A nanobody against a fungal N-terminal domain-containing protein

The target was a fungal N-terminal domain-containing protein from Apiospora, possibly a single domain of it. The site spanned several helices and adjoining loops, mixing hydrophobic and polar side chains.

Target sequence: MAAEVGLAASVAGLLSLGIQLTSGITSFLDALENRQDELESARRQNVALTAALATIKTARFQNQQHNYAIIQSTQSCEAELRAVESLLAELANCDTSTWQKRLKNKKQKFSYAFDRKKVQLLVHRLQNANEILQLTISGLGL

Starting nanobody: QVQLVESGGGLVQPGRSLRLSCAASGYTISLFPVAWYRQAPGKQRELVASINRDGNTSYADSVKGRFTISRDNGKNTVYLQMNSLKPEDTAVYYCNVWVFDYWGQGTQVTVSS

A model of the two together, with the target as the first chain:
């Protein structure tokens, strides 16, 4: 059985992107003072995703069974995370005065006008990623 | 793995110019805001210039009119053009990508007679 990308490479790509994004989402949410339900949902999903990625990162794949379905689920999760990356980039696209504020006072939070629909879509994509990742974890016997 | 590599620093006389580069690998630099910071010995790191995803720029007052930040998405690189350099510009210069905590090793700029 030949796949375009092997399981180890697929998992490494997923981990690299996922760890980066979960860290970025945490930083983004921590900077906001808003307590909207959508933001709280995004935080819960991000925490779950962080924990799931940590489980995979510490796992060993030597002599584990591999099949095409596990590779496909890993790649599908990565695709959802690429959509999350794009949404995060749009949400985090603030003017440079916000950057200066954060550097002068790391504890200072700011009220952010955000596109509620984009946050809802972020939550949806995070939920999808989490669901797929749980299937991947189960397939890896973790 | 994400890497940011700063380059282009050096020792120059006051009034001269340098162009710093921040090259990214393992990451698409155009998606998120990018900023240049500098840190002189014994001082806190300070924001020098930034460029957001839309290409909007901002500058510290001390460098306005002298420094220009720009981005070449085809080369996955952000630049800092530094003109009319002053001894006060002496520092290690770093680039950083918001909302991540990625920093390069920095590039030394020394402005001295």
């Amino acid at each position: 059985m030949a796949a375009e990308v092997g399981l180890a490479a697929s998992v490494a790509g997923l981990l690299s992107l996922g760890i980066q994004l979960t860290s970025g989402i945490t930083s983004f949410l921590d900077a906001l003072e808003n307590r909207q339900d959508e933001l709280e949902s995004a935080r819960r999903q991000n925490v779950a995703l962080t924990a799931a990625l940590a489980t995979i990162k510490t796992a060993r794949f030597q002599n584990q069974q591999h099949n095409y379905a596990i590779i496909q689920s890993t790649q599908s999760c990565e695709a959802e995370l690429r959509a999350v990356e794009s949404l995060l980039a749009e949400l985090a696209n603030c003017d440079t005065s916000t950057w200066q504020k954060r550097l002068k006072n790391k504890k200072q939070k700011f009220s952010y006008a955000f596109d509620r629909k984009k946050v809802q879509l972020l939550v949806h994509r995070l939920q999808n990623a989490n669901e797929i990742l749980q299937l991947t974890i189960s397939g890896l016997g973790l | 793995q994400v890497q940011l590599v700063e380059s282009g620093g050096g020792l120059v006389q006051p009034g001269r110019s340098l162009r710093l580069s921040c090259a990214a690998s393992g990451y698409t630099i155009s998606l998120f805001p990018v900023a240049w910071y500098r840190q002189a010995p014994g001082k806190q790191r300070e924001l020098v210039a930034s460029i957001n995803r839309d290409g909007n720029t901002s500058y510290a007052d001390s460098v306005k009119g002298r420094f220009t930040i720009s981005r070449d998405n085809g080369k996955n690189t952000v630049y800092l053009q530094m003109n009319s350099l002053k001894p006060e510009d002496t520092a290690v210069y770093y680039c950083n990508v918001w909302v991540f905590d990625y920093w390069g090793q920095g590039t030394q700029v020394t402005v001295s007679s």

The structures and binding effects described here, however plausible, were computed and not measured. Residues are numbered sequentially along each chain, without an antibody scheme.

At the start, the binder's CDR1 lay against target Glu85, Leu88, Ala89 and Trp99. CDR2 hydrogen-bonded to target Asn93 and Thr96, CDR3 reached from target Gln20 to Arg102, and the framework covered target Leu103. Each design was made from the parent sequence, meaning the best so far, and only improvements were carried forward.

1. The first design put proline in place of Leu31, a CDR1 residue that had rested against target Glu85. The predicted effect on binding was a gain, and the edit was kept. Pro31 only grazed target Ala89, while binder Val99 gained contact with target Ala92. Proline may have helped by restricting the shape of the loop, since it offered little contact itself.

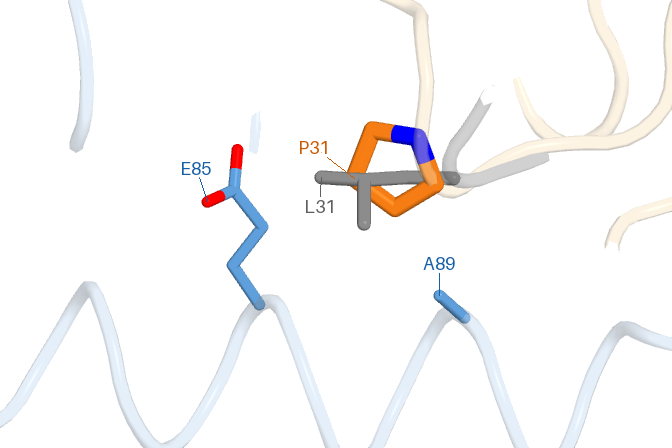
Proline in place of binder Leu31 near target Glu85 and Ala89, with the old side chain gray, the new one orange and target residues blue. In every panel, a dashed line is a polar contact in that particular model; only those that persist from model to model count as bonds in the text.

2. Serine went in place of Asn56, a CDR2 residue with no stable target contact. The computed outcome for engagement of the target was a loss. Ser56 made no stable contact either. Binder Pro33 gained target Ala92, but binder Asp54 lost its hydrogen bond to target Asn93, and binder Val99 left target Phe28 and Ala92. The effect was presumably indirect.

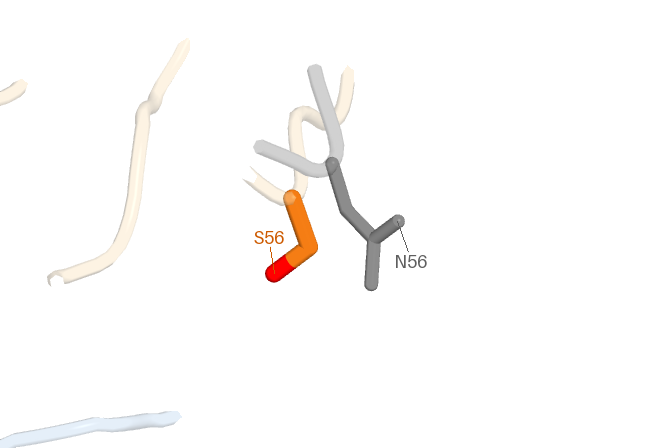
Serine in place of binder Asn56, with no target residue near enough to be drawn.

3. This design had glutamate in place of Asp54, which had hydrogen-bonded from CDR2 to target Asn93. Relative to the parent sequence, it was predicted to bind about equally well, and Asp54 stayed. Glu54 made the same bond, and binder Leu47 added contact with target Thr96. The position apparently accommodated either length of acidic side chain.

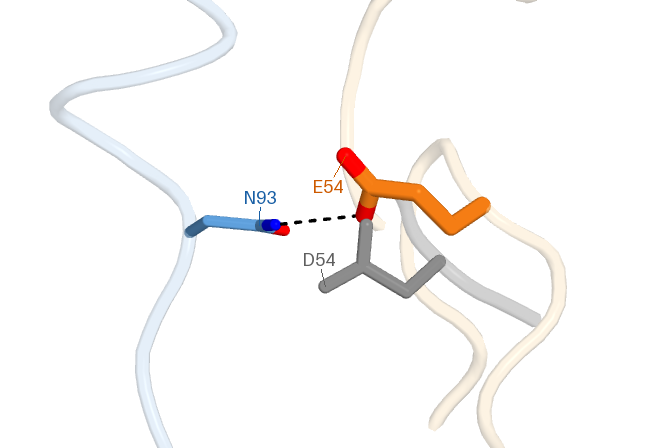
Glutamate in place of binder Asp54, beside target Asn93.

4. CDR3 received tryptophan in place of Asn96 and serine in place of Val99. The asparagine had brushed target Trp99; the valine had packed against target Gly24, Phe28, Leu88 and Ala92, with a backbone hydrogen bond to target Ser27. The pair made predicted binding much weaker. No reliable pose emerged. Added bulk or lost hydrophobic packing could each have been responsible.

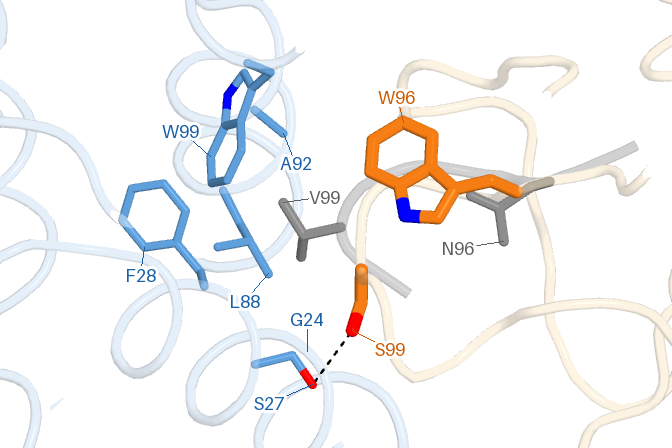
Tryptophan in place of binder Asn96 and serine in place of Val99, with target Gly24, Phe28, Leu88, Ala92 and Trp99.

5. Valine went in place of both Trp98 and Asp101 in CDR3. The tryptophan had lain against target Ala92, Trp99 and Arg102 and hydrogen-bonded to that alanine's backbone, whereas the aspartate had no lasting contact. The edits yielded a binder expected to grip far less firmly than the parent sequence. It could not be placed with confidence, and the two effects could not be separated.

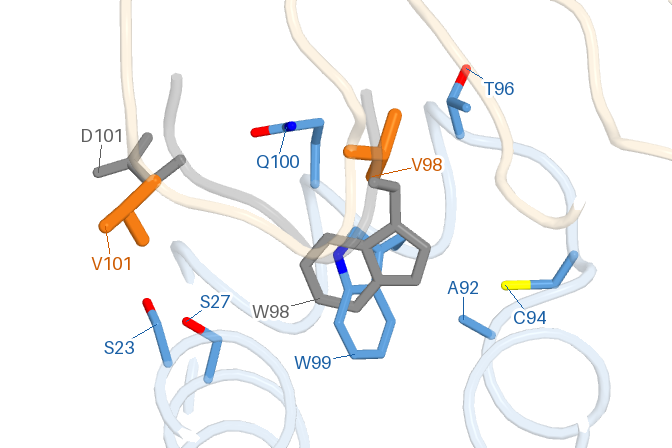
Valine in place of binder Trp98 and Asp101, with target Ser23, Ser27, Ala92 and Trp99.

6. This design combined lysine in place of Pro31, which had grazed target Ala89, with histidine in place of Trp98, which had met target Ala92, Trp99 and Arg102. Its modelled affinity declined. Lys31 formed a salt bridge to target Glu85, a hydrogen bond to target Ser86 and contact with target Ala89, while His98 met target Thr96 and Trp99. However, the pose shifted: binder Pro33 and Ala35 left target Trp99, and binder Ser58 lost its bond to target Thr96. The new polar contacts apparently did not repay that rearrangement.

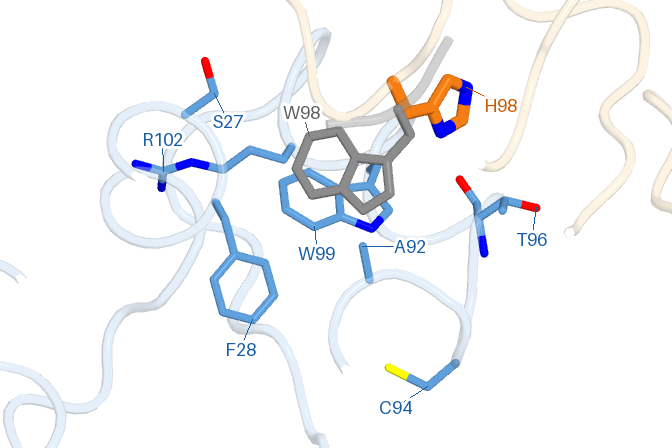
Histidine in place of binder Trp98, with target Ala92, Thr96, Trp99 and Arg102.

7. CDR2 received isoleucine in place of Ser50, which had skimmed target Thr96, and threonine in place of Tyr59, which had no stable contact. The binding prediction was a gain, and both edits joined Pro31 in the parent sequence. Ile50 packed against target Trp99, and Thr59 lightly touched target Gln100 and Leu103. Binder Pro33 gained target Ala92, while binder Ala35, Asp54 and Val99 lost contacts with target Trp99, Asn93 and Ala92, respectively. A hydrophobic side chain against the indole ring was a plausible source of the benefit, though neither edit was tried alone.

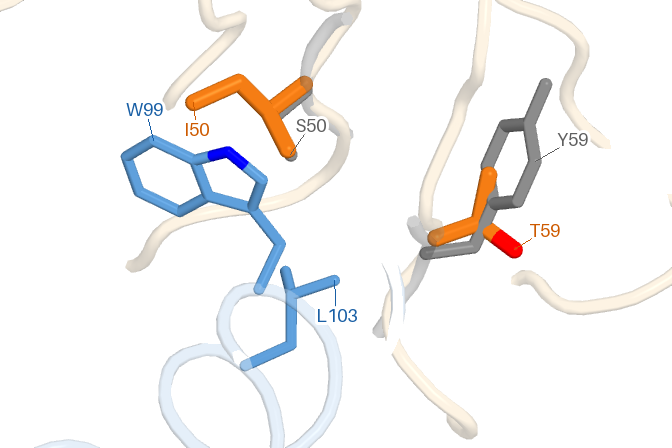
Isoleucine in place of binder Ser50 and threonine in place of Tyr59, near target Trp99 and Leu103, with the old binder laid onto the new pose.

8. Glycine went in place of Val99, the CDR3 residue seated on target Gly24, Phe28 and Leu88. The computed outcome for target engagement was a large loss. No dependable pose was found. Removing the side chain probably uncovered a hydrophobic patch and loosened the loop, a reading consistent with the serine in design 4.

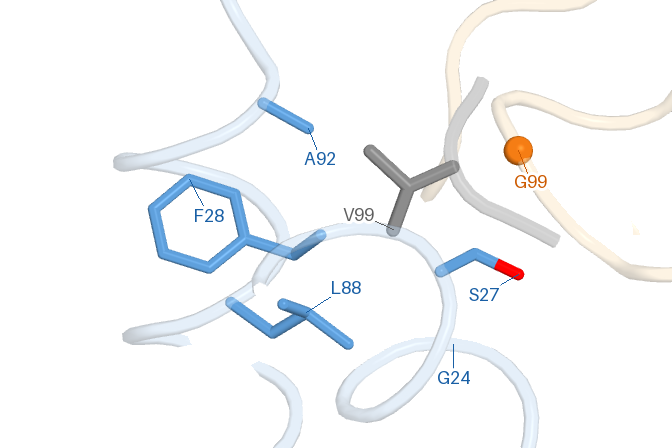
Glycine in place of binder Val99, with target Gly24, Ser27, Phe28, Leu88 and Ala92.

9. The binder received alanine in place of Pro33 and lysine in place of Asn52. The proline had contacted target Ala92, Asn93 and Trp99; the asparagine had hydrogen-bonded to target Trp99 and the backbone of target Cys94. Relative to the parent sequence, this design was predicted to bind far worse. Its placement was uncertain. Alanine may have packed less well, or the long, charged lysine may have failed to replace a compact amide.

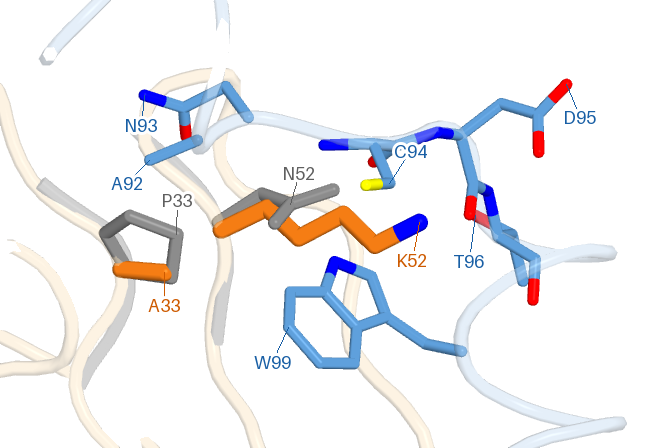
Alanine in place of binder Pro33 and lysine in place of Asn52, laid onto the earlier pose beside target Ala92, Asn93, Cys94 and Trp99.

10. Arginine went in place of Trp98, whose ring then lay against target Phe28, Ala92, Trp99 and Arg102. The edit made modelled binding weaker. Arg98 reached target Phe110 but sat close to target Arg102, and binder Val99 exchanged target Gly24 for Ala92. Repulsion between the two arginines was a likely cause.

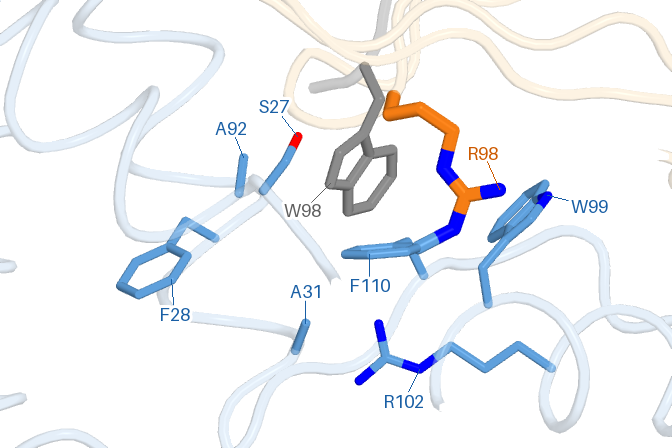
Arginine in place of binder Trp98, with target Phe28, Trp99, Arg102 and Phe110.

11. This design had threonine in place of Phe32, which had covered target Leu88 and Ala89, and alanine in place of Ile50, which had rested on target Trp99. The resulting binder was expected to hold the target much less firmly than the parent sequence. No trustworthy pose emerged. Both edits removed hydrophobic surface, so either could have contributed.

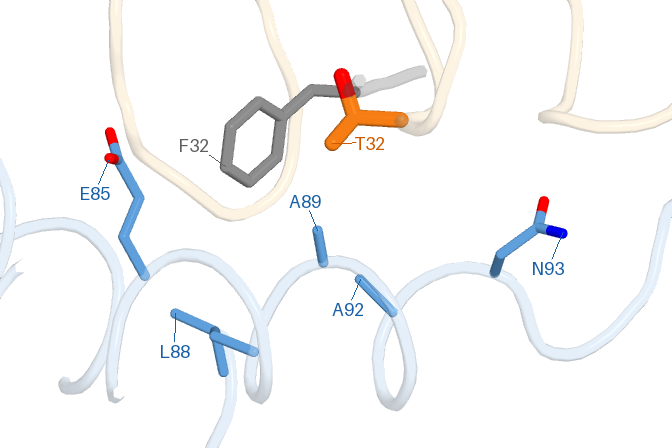
Threonine in place of binder Phe32, with target Glu85, Leu88 and Ala89.

12. Methionine went in place of Phe32, which had contacted target Leu88 and Ala89, and tyrosine in place of Phe100, which had contacted target Gln20, Gly24 and Leu88. Predicted affinity fell steeply. Met32 kept the old partners, and Tyr100 retained target Gln20 and Gly24 while trading target Leu88 for a hydrogen bond to target Glu85. The pose moved, and binder Val99 lost target Phe28. Accommodating the hydroxyl or the flexible methionine may have spoiled the fit.

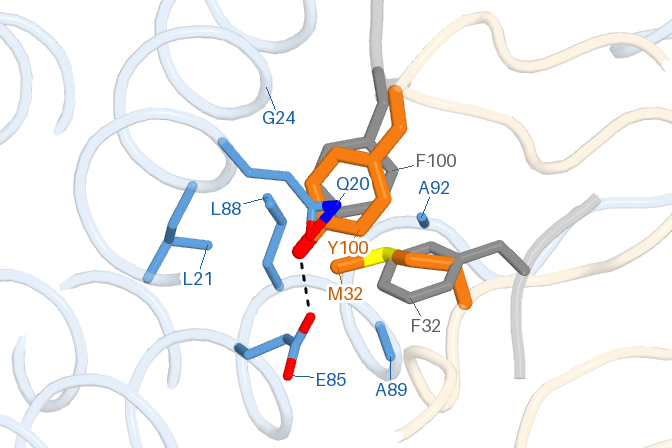
Methionine in place of binder Phe32 and tyrosine in place of Phe100, with target Gln20, Gly24, Glu85, Leu88 and Ala89.

13. The binder received asparagine in place of Tyr27, a hydrogen-bond partner of target Glu85, and glutamine in place of Thr59, which had skimmed target Gln100 and Leu103. The predicted effect on binding was a loss. Asn27 made no lasting contact and Gln59 only brushed target Leu103, although binder Asp54 regained its bond to target Asn93. Asparagine was perhaps too short to reach the glutamate, but that edit was not isolated.

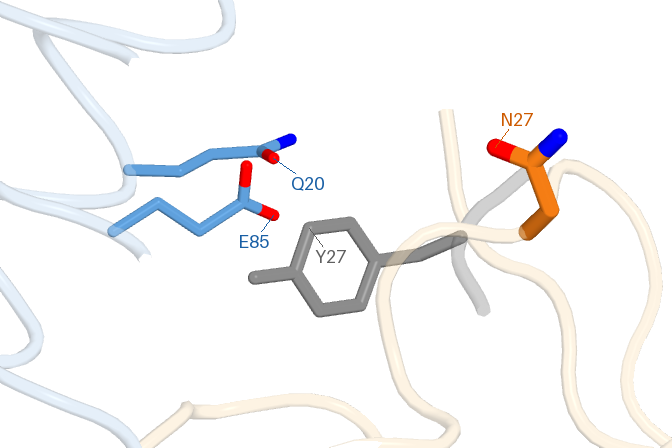
Asparagine in place of binder Tyr27, with target Gln20 and Glu85.

14. CDR3 received proline in place of Trp98 and arginine in place of Tyr102. The tryptophan had touched target Phe28, Ala92, Trp99 and Arg102; the tyrosine had packed against and hydrogen-bonded to target Gln20. The computed outcome for engagement was an improvement, and both edits were kept. Pro98 met target Phe110, while the binder's Arg102 had no stable contact. Binder Gln1 settled on target Ile19, and binder Val2 met target Gln20 with packing and a backbone hydrogen bond, although binder Val99 left target Gly24 and Phe28. Proline may have favorably shaped the loop, or removing the tyrosine may have made room for the binder's N-terminus.

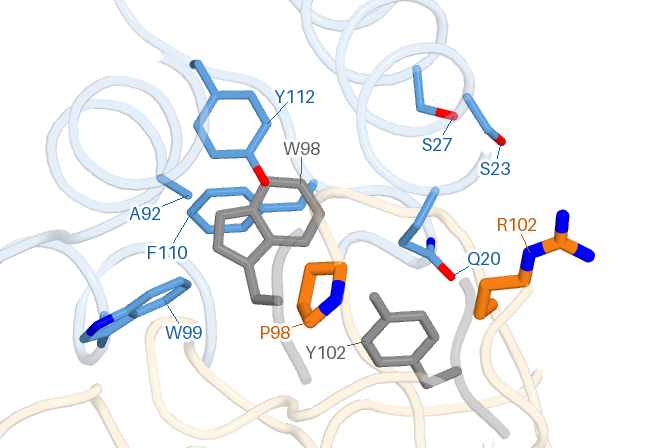
Proline in place of binder Trp98 and arginine in place of Tyr102, with target Gln20, Ala92, Trp99 and Phe110.

15. Valine went in place of Asp101, which had only grazed target Ser27. Relative to the parent sequence, the design was predicted to bind much worse. Val101 grazed the same serine. Binder Gln1, Pro33 and Tyr37 lost their respective contacts with target Ile19, Trp99 and Gln108, while binder Tyr27, Leu47 and Ser58 gained packing against target Leu17, Trp99 and Thr96. Local contacts did not explain the loss. Aspartate may have supported the shape of CDR3, which could also bear on design 5.

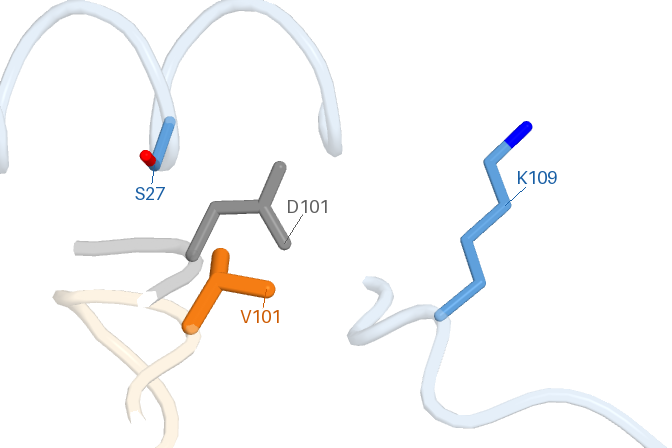
Valine in place of binder Asp101, with target Ser27 and Lys109.

16. This design paired valine in place of Phe32, which had covered target Glu85, Leu88 and Ala89, with tryptophan in place of Ile50, which had leaned on target Trp99. The edits made computed binding far weaker. No pose was reliable. Valine may have been too small for its patch, or tryptophan too large beside the target's indole.

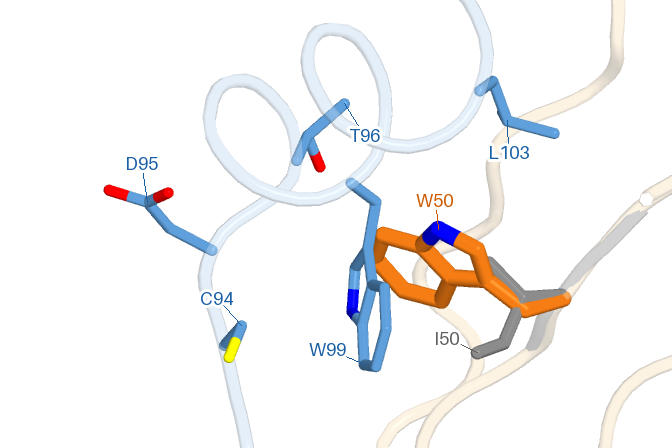
Tryptophan in place of binder Ile50, laid onto the earlier pose beside target Thr96, Trp99 and Leu103.

17. Tyrosine went in place of both Ser58 and Phe100. The serine had lightly touched target Thr96, Trp99, Gln100 and Leu103; the phenylalanine had rested on target Gln20 and Gly24. The edits yielded a binder predicted to grip far less firmly than the parent sequence. It could not be positioned reliably. Crowding at either site was possible, and design 12 had shared the added hydroxyl at position 100.

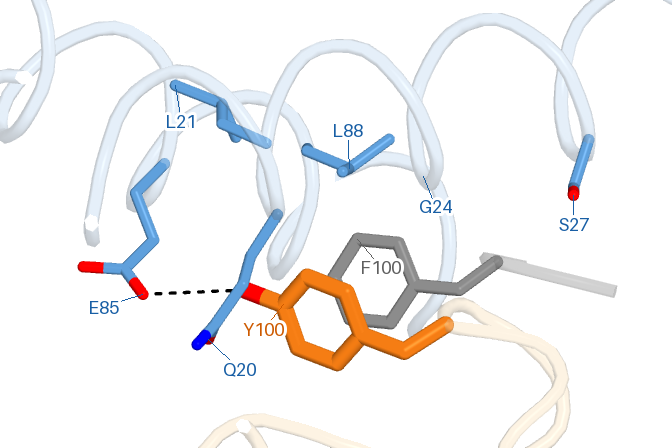
Tyrosine in place of binder Phe100, with target Gln20, Gly24, Glu85 and Leu88.

The best overall was design 14, which differed from the start by Pro31, Ile50, Thr59, Pro98 and Arg102. It was predicted to bind far better than the starting nanobody, with a confidently modelled interface.

Final nanobody: QVQLVESGGGLVQPGRSLRLSCAASGYTISPFPVAWYRQAPGKQRELVAIINRDGNTSTADSVKGRFTISRDNGKNTVYLQMNSLKPEDTAVYYCNVPVFDRWGQGTQVTVSS

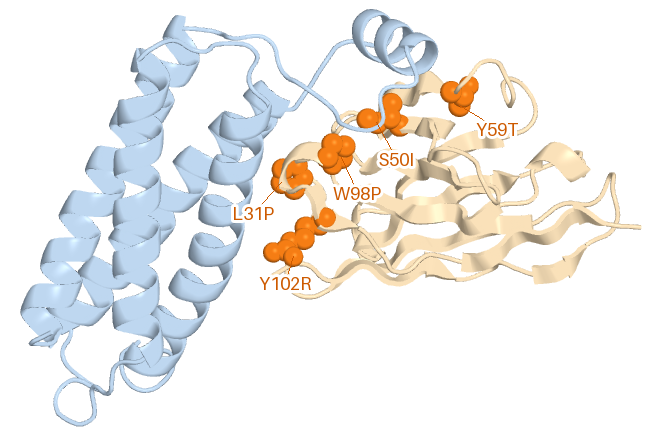
The final complex, with the target pale blue, the binder pale orange and the side chains that differ from the start as orange spheres.

The predictions favored well-fitted hydrophobic side chains on the target's helices: binder Phe32 over target Leu88 and Ala89, binder Val99 on target Leu88 and Ala92, binder Phe100 on target Gln20 and Gly24, and binder Pro33 and Ile50 against target Trp99. Of these, only Val99 was tested alone. Hydrogen bonds surrounded this packing, from binder Asn52 to target Cys94 and Trp99, binder Tyr27 to target Glu85, and binder Tyr37 to the backbone of target Gln108. Loop shape seemed to matter as well, since proline at binder position 31 and aspartate at 101 were preferred despite scant contact. Position 98 needed no large aromatic ring when proline there accompanied arginine at 102.

Within the binder, the predictions disfavored glycine at 99, valine at 101, serine at 56 and a positive charge at 98 near target Arg102. Paired edits also argued, less conclusively, against replacing Phe32, making position 50 much smaller or larger, and adding a hydroxyl to Phe100. Both designs that gained polar contacts while shifting the pose were predicted to bind worse.